The target is a DNA-binding MarR family transcriptional regulator.

Target sequence: MPSSLLLLLKQAERRIELGLQPLLDEFGLSIEQWRVISVLHEEPGQPMSILAEAAVLPAASLTRHVDKLVERGLVLRRIHPDDKRRIVTALSSVGGTVADRIAAAQRDLEADLADYFQMEIHERSRSATPR

Starting antibody Fv, heavy (HC) and light (LC) chains each numbered sequentially: VH: QVQLQESGPGLVKPSETLSLTCTVSGYSMSSYDAFGWIRQPPGKGLEWIGSIFVGGDTYYNPSLKTRVTISVDTSKNQFSLKLSSVTAADTAVYYCARHMIEMEDGDYYSSYAFDIWGQGTMVTVSS VL: QSALTQPPSASGSPGQSVTISCTGTSSDIGKYDYVSWYQQHPGKAPKLMIYEVSKRASGVPDRFSGSKSGNTASLTVSGLQAEDEADYYCSSVTDSNALVFGGGTKLTVL

Backbone model:
């Protein structure tokens, strides 16, 4: 295991991505596109500025990914239900179904990784803290 | 320059479906664009039929929504109107138009205004 | 029937000012600042003049201005010119995201 917390987090991210890759390939999605979908799955109807921050994507990259997801019928544009001027992005019905499957697989991967990395993070915290 | 042009049959029989297409030229529509259909019976005022986001939801006049379908074909840079079960009351000039969508601080906003209109096409419903 | 009420006609002489009213309800004009005004010459498509109550569309001269008080929006045309003779329509949005138009006002330049 790498000694730096940054490297541990990068390895955990890579393991989750690799474990999701077969399912992402089945749906023709990139990991970035999945990040967008997963944000909308938890909090539907987001303006682009909030979505960019939550999905950890530069604004221009988000625009390209959302356009592709719209073309695929997985996300859509609508008027915000409470702020009628604002245009938001949400999952379509099909997008929600796709998100349910990938989110379930991701939860399983995260549970397996949490057991492993919780031991490693706990040990590092104890050894790095002087008395 | 951005232009919108309506096309379709000028004569439709009662009980049939009115079908119109609007061709957008001067730019390629994107998922942030929205378009609408408005009609004007002869000698009367304007009536909004419905609007569609290229990448999303459609909004319809409640008095028409059981009979109206609006759709987009981005590969042809077109959007369309179908109005079913027409009667003489549906005789009108039909306009397609583009919604003014503004970007502010990376977010998109509708002004509920139509900044570009087609020339209009007369549709007569007659036996 | 129109949800927004406009006078059927208005008139003024060149150089004068004319105000056209557009009266709605507390569920549209009284609630939202999404009033637009359109100018329509005979046989032509409408042209956007004012949006969001008071903002001029691109290329619209300063002599066109919009305002709102309570449930009534107003379009004022100052320095009236012959080409201002046209039909004028207001529009607004309702709670159901529906757009509604006024019945139109025929402006005559005397």
């Amino acid at each position: 295991m790498p000694s730096s917390l940054l490297l541990l987090l990068k390895q955990a991210e890579r393991r989750i991505e690799l474990g999701l890759q077969p399912l992402l390939d089945e749906f023709g999605l990139s990991i970035e596109q999945w990040r967008v979908i997963s944000v909308l799955h938890e909090e539907p109807g987001q303006p682009m500025s909030i979505l960019a921050e939550a999905a950890v994507l530069p604004a221009a990259s988000l625009t390209r990914h959302v356009d592709k997801l719209v073309e695929r019928g997985l996300v859509l544009r609508r008027i915000h239900p409470d702020d009628k001027r604002r245009i938001v992005t949400a999952l379509s019905s099909v997008g929600g179904t796709v998100a349910d499957r990938i989110a379930a697989a991701q939860r399983d991967l995260e549970a397996d990784l949490a057991d492993y990395f919780q031991m490693e993070i706990h040990e590092r915290s104890r050894s790095a803290t002087p008395r | 320059q951005v232009q919108l042009q309506e096309s379709g049959p000028g004569l439709v029989k009662p009980s049939e479906t009115l079908s119109l297409t609007c061709t957008v030229s001067g730019y390629s529509m994107s998922s942030y664009d929205a378009f609408g259909w408005i009609r004007q019976p002869p000698g009367k005022g304007l009536e909004w039929i419905g609007s569609i986001f290229v990448g999303g939801d459609t909004y319809y006049n409640p008095s028409l929504k059981t009979r109206v379908t609006i759709s987009v074909d981005t590969s042809k840079n077109q959007f369309s109107l179908k109005l079913s079960s027409v009667t003489a009351a549906d005789t009108a000039v039909y306009y397609c138009a583009r919604h003014m969508i503004e970007m502010e601080d990376g977010d998109y906003y509708s002004s509920y205004a139509f900044d570009i209109w087609g020339q209009g096409t007369m549709v007569t419903v007659s036996s | 029937q129109s949800a927004l009420t406009q006078p059927p006609s208005a008139s003024g002489s060149p150089g004068q000012s004319v105000t056209i009213s557009c009266t709605g309800t507390s569920s549209d004009i009284g609630k939202y600042d999404y009033v637009s005004w359109y100018q329509q010459h005979p046989g032509k498509a409408p042209k956007l003049m004012i949006y969001e109550v008071s903002k001029r569309a691109s290329g619209v001269p300063d002599r066109f201005s919009g305002s709102k008080s309570g449930n009534t929006a107003s379009l004022t045309v100052s320095g009236l010119q012959a080409e201002d003779e046209a039909d004028y329509y207001c529009s607004s949005v309702t709670d159901s995201n529906a757009l509604v138009f006024g019945g139109g006002t025929k402006l005559t330049v005397l």

All structures and binding effects here are computed, with a model scoring each interface, and none are measured.

## Variant 1

HC Y109→N scores level with the starting design, which remains the working design. Tyrosine packs against target R85 and R86 and hydrogen-bonds to R86, while asparagine keeps only the R85 packing. HC E102 also loses its salt bridge to target R85, but a new backbone hydrogen bond from LC T94 to target K84 may compensate.

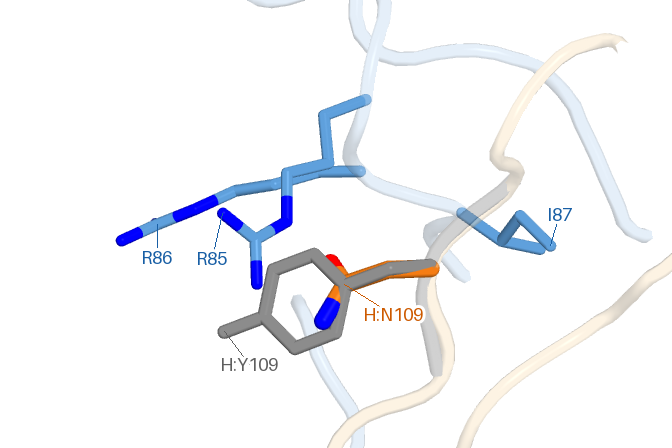
HC Y109→N beside target R85, R86 and I87, with the old side chain gray, the new one orange and the target blue. Throughout, dashed lines are the polar contacts of just the one model drawn; a bond that most other predictions lack is treated as absent in the text.

## Variant 2

HC D107→W is inferior by the score. This CDR-H3 aspartate forms a salt bridge with target R86 and hydrogen-bonds to S49 and the M48 and S49 backbone. Tryptophan cannot be placed reliably, and a bulky, neutral ring probably suits this polar site poorly.

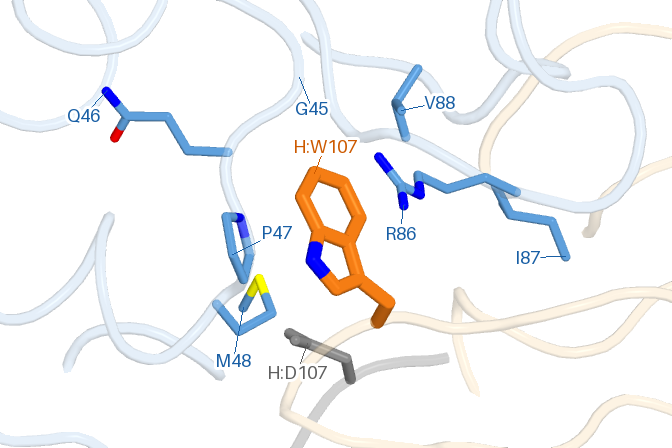
HC D107→W near target P47, M48 and R86.

## Variant 3

HC G55→L + HC G56→N + HC Y108→G + LC E52→R scores below the working design. HC positions 55 and 57 lose their backbone hydrogen bonds to target R77, and HC D57 its salt bridge to R78. HC G108 keeps the backbone bond to target I87 but cannot pack against it. LC R52 replaces a salt bridge to target R85 with a like charge. Any of these could contribute.

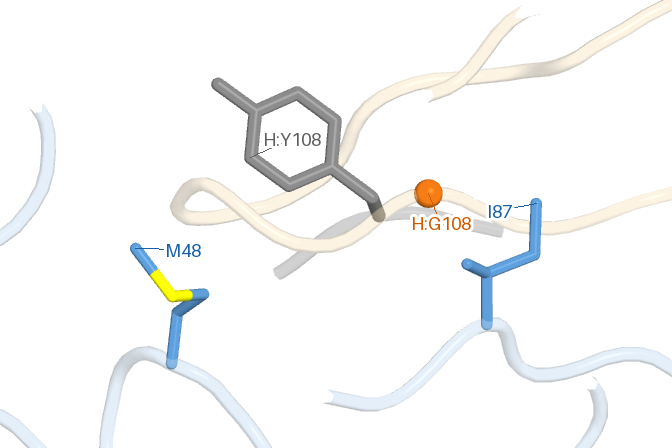
HC Y108→G with target M48 and I87.

## Variant 4

With HC Y109→Q, the variant scores below the working design. Like asparagine, glutamine holds on to target R85 and gives up R86. Losing R86 therefore does not explain why the two amides fare differently, though the extra bond to target K84 appears only with asparagine.

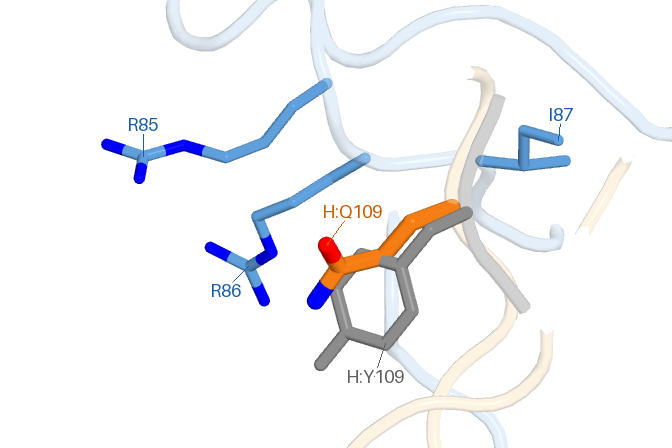
HC Y109→Q beside target R85, R86 and I87.

## Variant 5

HC G55→I is far inferior by the score. This CDR-H2 glycine pairs backbone to backbone with R77 on a target strand, whereas the isoleucine's position is uncertain. A branched side chain may crowd that close approach.

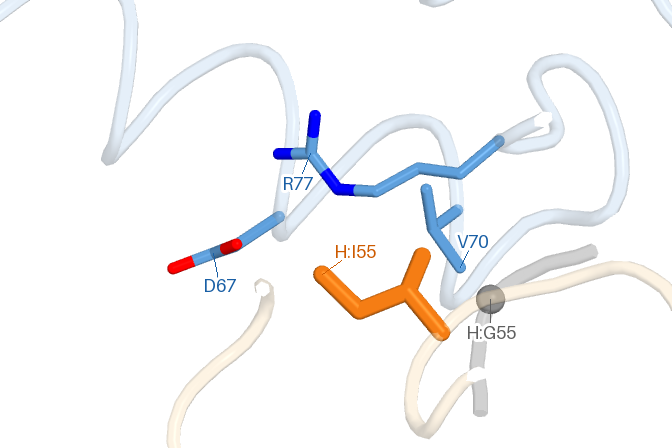
HC G55→I near target D67, V70 and R77.

## Variant 6

HC G55→A scores below the working design. Even with just a methyl group added, the residue has no dependable placement. Together with the leucine and isoleucine results, this suggests that pairing with target R77 needs glycine's small size or backbone freedom.

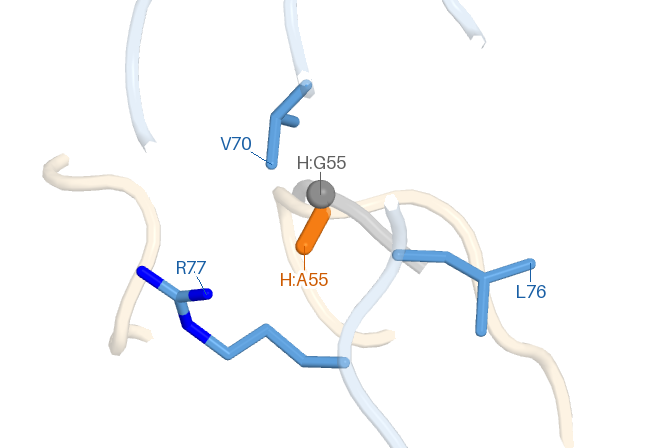
HC G55→A near target V70, L76 and R77.

## Variant 7

HC Y112→D leaves the score about unchanged and is not kept. Tyrosine rests against target I79 and K84 and hydrogen-bonds to the K84 backbone. Aspartate makes no lasting contact, and HC Y109 loses its hydrogen bond to target R86. The contacts do not explain why these losses are tolerated.

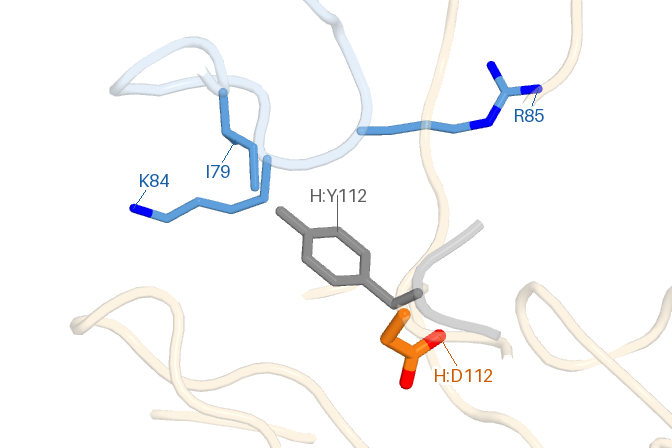
HC Y112→D with target I79, K84 and R85.

## Variant 8

LC Y34→F is superior by the score and becomes the working design. The CDR-L1 ring still packs against target K84 and R85, but loses the hydroxyl that bonded to the R85 backbone. HC F53 gains packing on target R78, while HC E102 loses its R85 salt bridge. Perhaps the hydroxyl's bond does not repay the cost of shedding water.

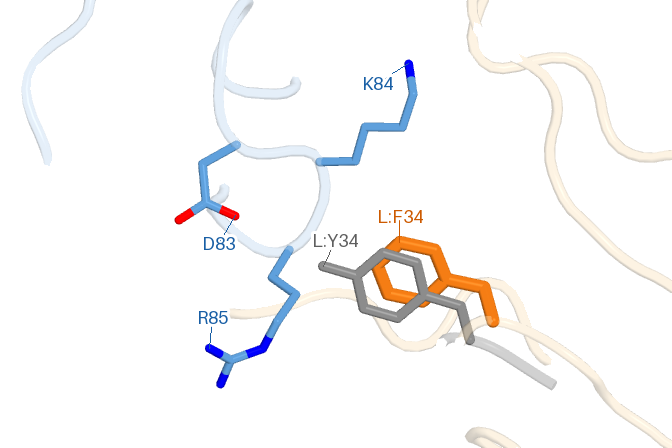
LC Y34→F beside target D83, K84 and R85.

## Variant 9

LC F34→K scores below the new working design. Lysine still touches target R85 but loses the K84 packing and brings a positive charge close to the arginine. Repulsion and the missing ring are both plausible causes.

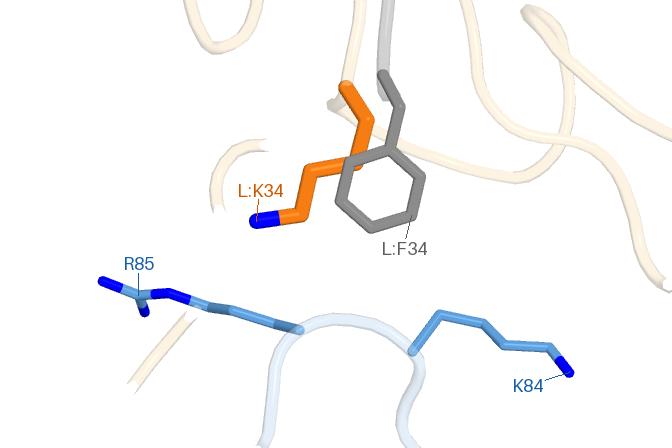
LC F34→K with target K84 and R85.

## Variant 10

By the score, LC F34→W is inferior. Tryptophan packs against target K84 and R85 as phenylalanine does, but HC S110 loses contact with target I87. The larger ring may nudge the neighboring CDR-H3.

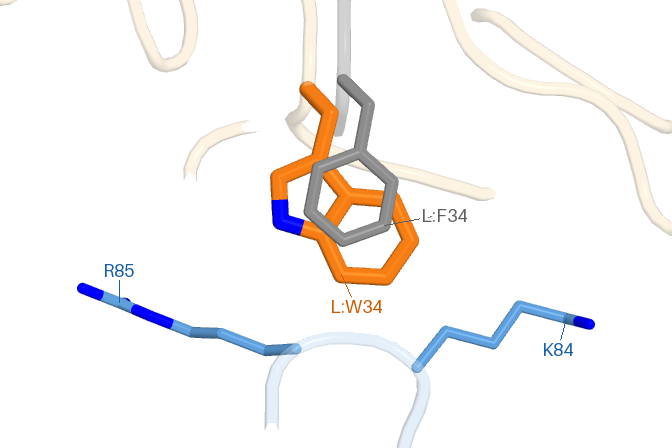
LC F34→W with target K84 and R85.

## Variant 11

HC M29→I + HC F53→L + HC Y112→H + LC K31→D scores above the working design and replaces it. HC L53 keeps packing on target R77 and R78 but releases I79 and I87. HC H112 retains the hydrogen bond to the target K84 backbone and shifts its packing from K84 to I79. HC 29 and LC 31 make no steady contact before or after, although LC D31 may suit this basic surface electrostatically. No single edit can be credited.

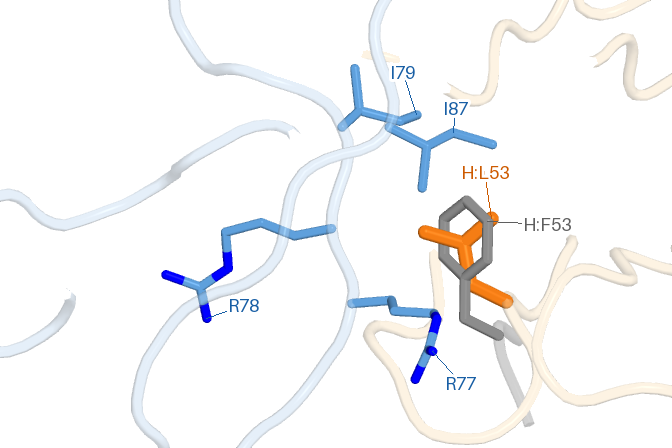
HC F53→L among target R77, R78, I79 and I87.

## Variant 12

LC V53→D scores on a par with the working design and is set aside. Neither side chain in this CDR-L2 position makes sustained contact with the target, so the added charge probably lacks a partner.

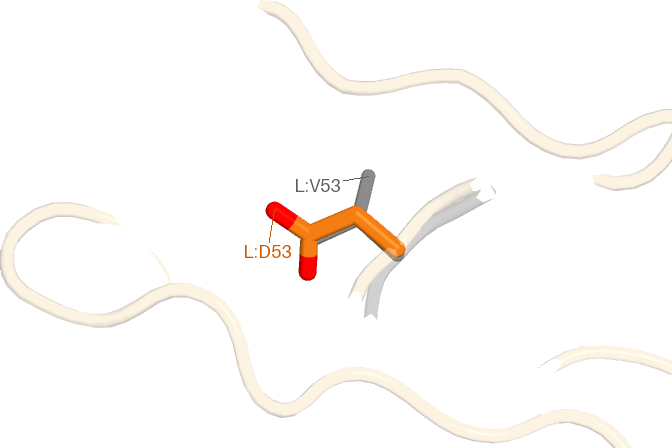
LC V53→D, with no target residue close enough to draw.

## Variant 13

The score is essentially the same with HC S31→A, so serine stays. Alanine loses the hydrogen bond to target D67 but preserves the backbone bond to R77, suggesting that the hydroxyl adds little.

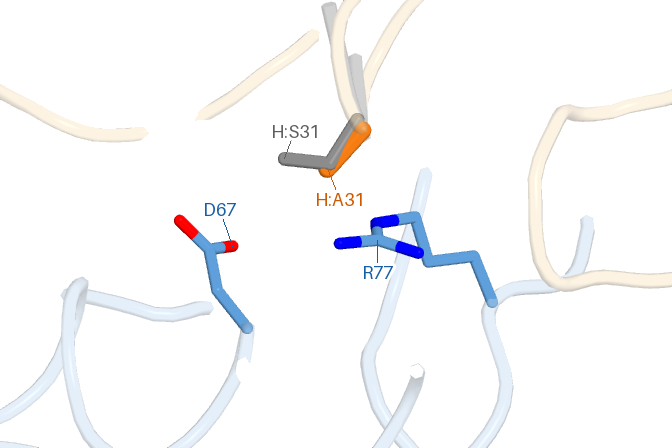
HC S31→A near target D67 and R77.

## Variant 14

HC S31→T + HC G56→S + HC D57→E + HC Y108→R is inferior by the score. HC S56 gains contacts with target L76 and R77, HC E57 keeps the R78 salt bridge, and HC R108 keeps both I87 contacts. However, HC positions 31, 55 and 57 all lose backbone hydrogen bonds to target R77. That disruption is a likely cause, though it cannot be assigned to one edit.

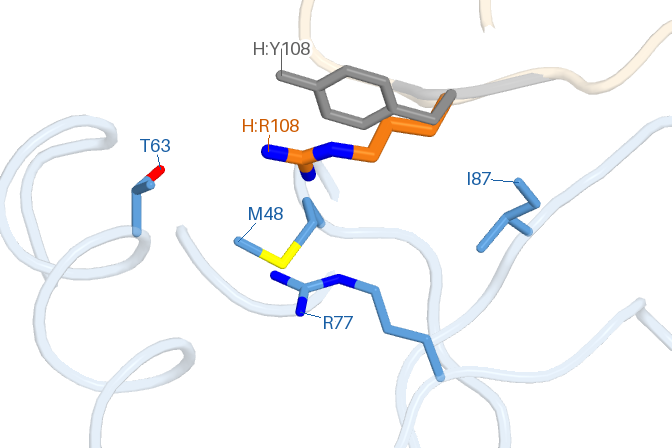
HC Y108→R with target M48, T63, R77 and I87.

## Variant 15

HC S30→G scores above the working design and is carried forward. Neither residue holds a contact with the target, but HC Y32 gains packing on target I87 and HC V54 a backbone hydrogen bond to R77. Glycine may let CDR-H1 and the adjacent CDR-H2 settle more closely.

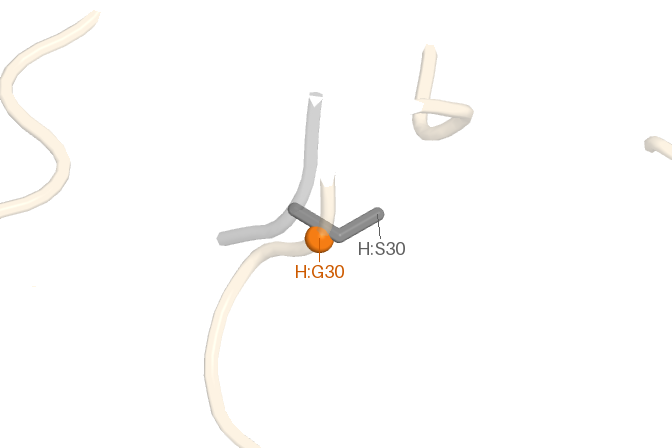
HC S30→G, with no target residue near enough to show.

## Final design

The best design carries HC M29→I + HC S30→G + HC F53→L + HC Y112→H + LC K31→D + LC Y34→F. It scores far above the start, and its interface is predicted with confidence.

Final sequence: VH: QVQLQESGPGLVKPSETLSLTCTVSGYSIGSYDAFGWIRQPPGKGLEWIGSILVGGDTYYNPSLKTRVTISVDTSKNQFSLKLSSVTAADTAVYYCARHMIEMEDGDYYSSHAFDIWGQGTMVTVSS VL: QSALTQPPSASGSPGQSVTISCTGTSSDIGDYDFVSWYQQHPGKAPKLMIYEVSKRASGVPDRFSGSKSGNTASLTVSGLQAEDEADYYCSSVTDSNALVFGGGTKLTVL

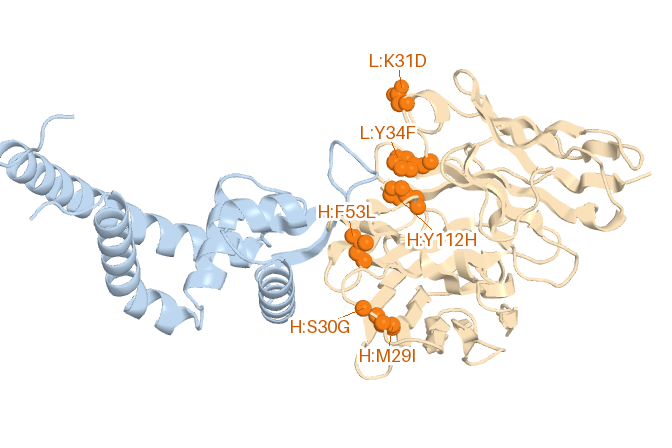
The final complex, with the target pale blue, the binder pale orange and side chains changed from the start as orange spheres.

## What this target wants

The predictions favor backbone pairing with two target segments: HC G55 and D57 with R77, and HC Y108 and S110 with I87 and R85. They favor glycine at HC 55, and glycine at HC 30 seems to help indirectly.

Around this pairing, acidic side chains meet target arginines: HC D57 with R78, HC D107 with R86 and LC E52 with R85. Aromatic or aliphatic residues at HC 32, 53, 59, 101 and 108 cover target I79, I87 and nearby arginines. At LC 34, against target K84 and R85, phenylalanine is preferred to tyrosine, tryptophan and lysine. HC 31 and 112 tolerate some change, and HC 109 accepts asparagine but not glutamine.

The predictions disfavor side chains at HC 55, tryptophan at HC 107, positive charge beside target R85, and combinations that loosen the backbone bonds to target R77.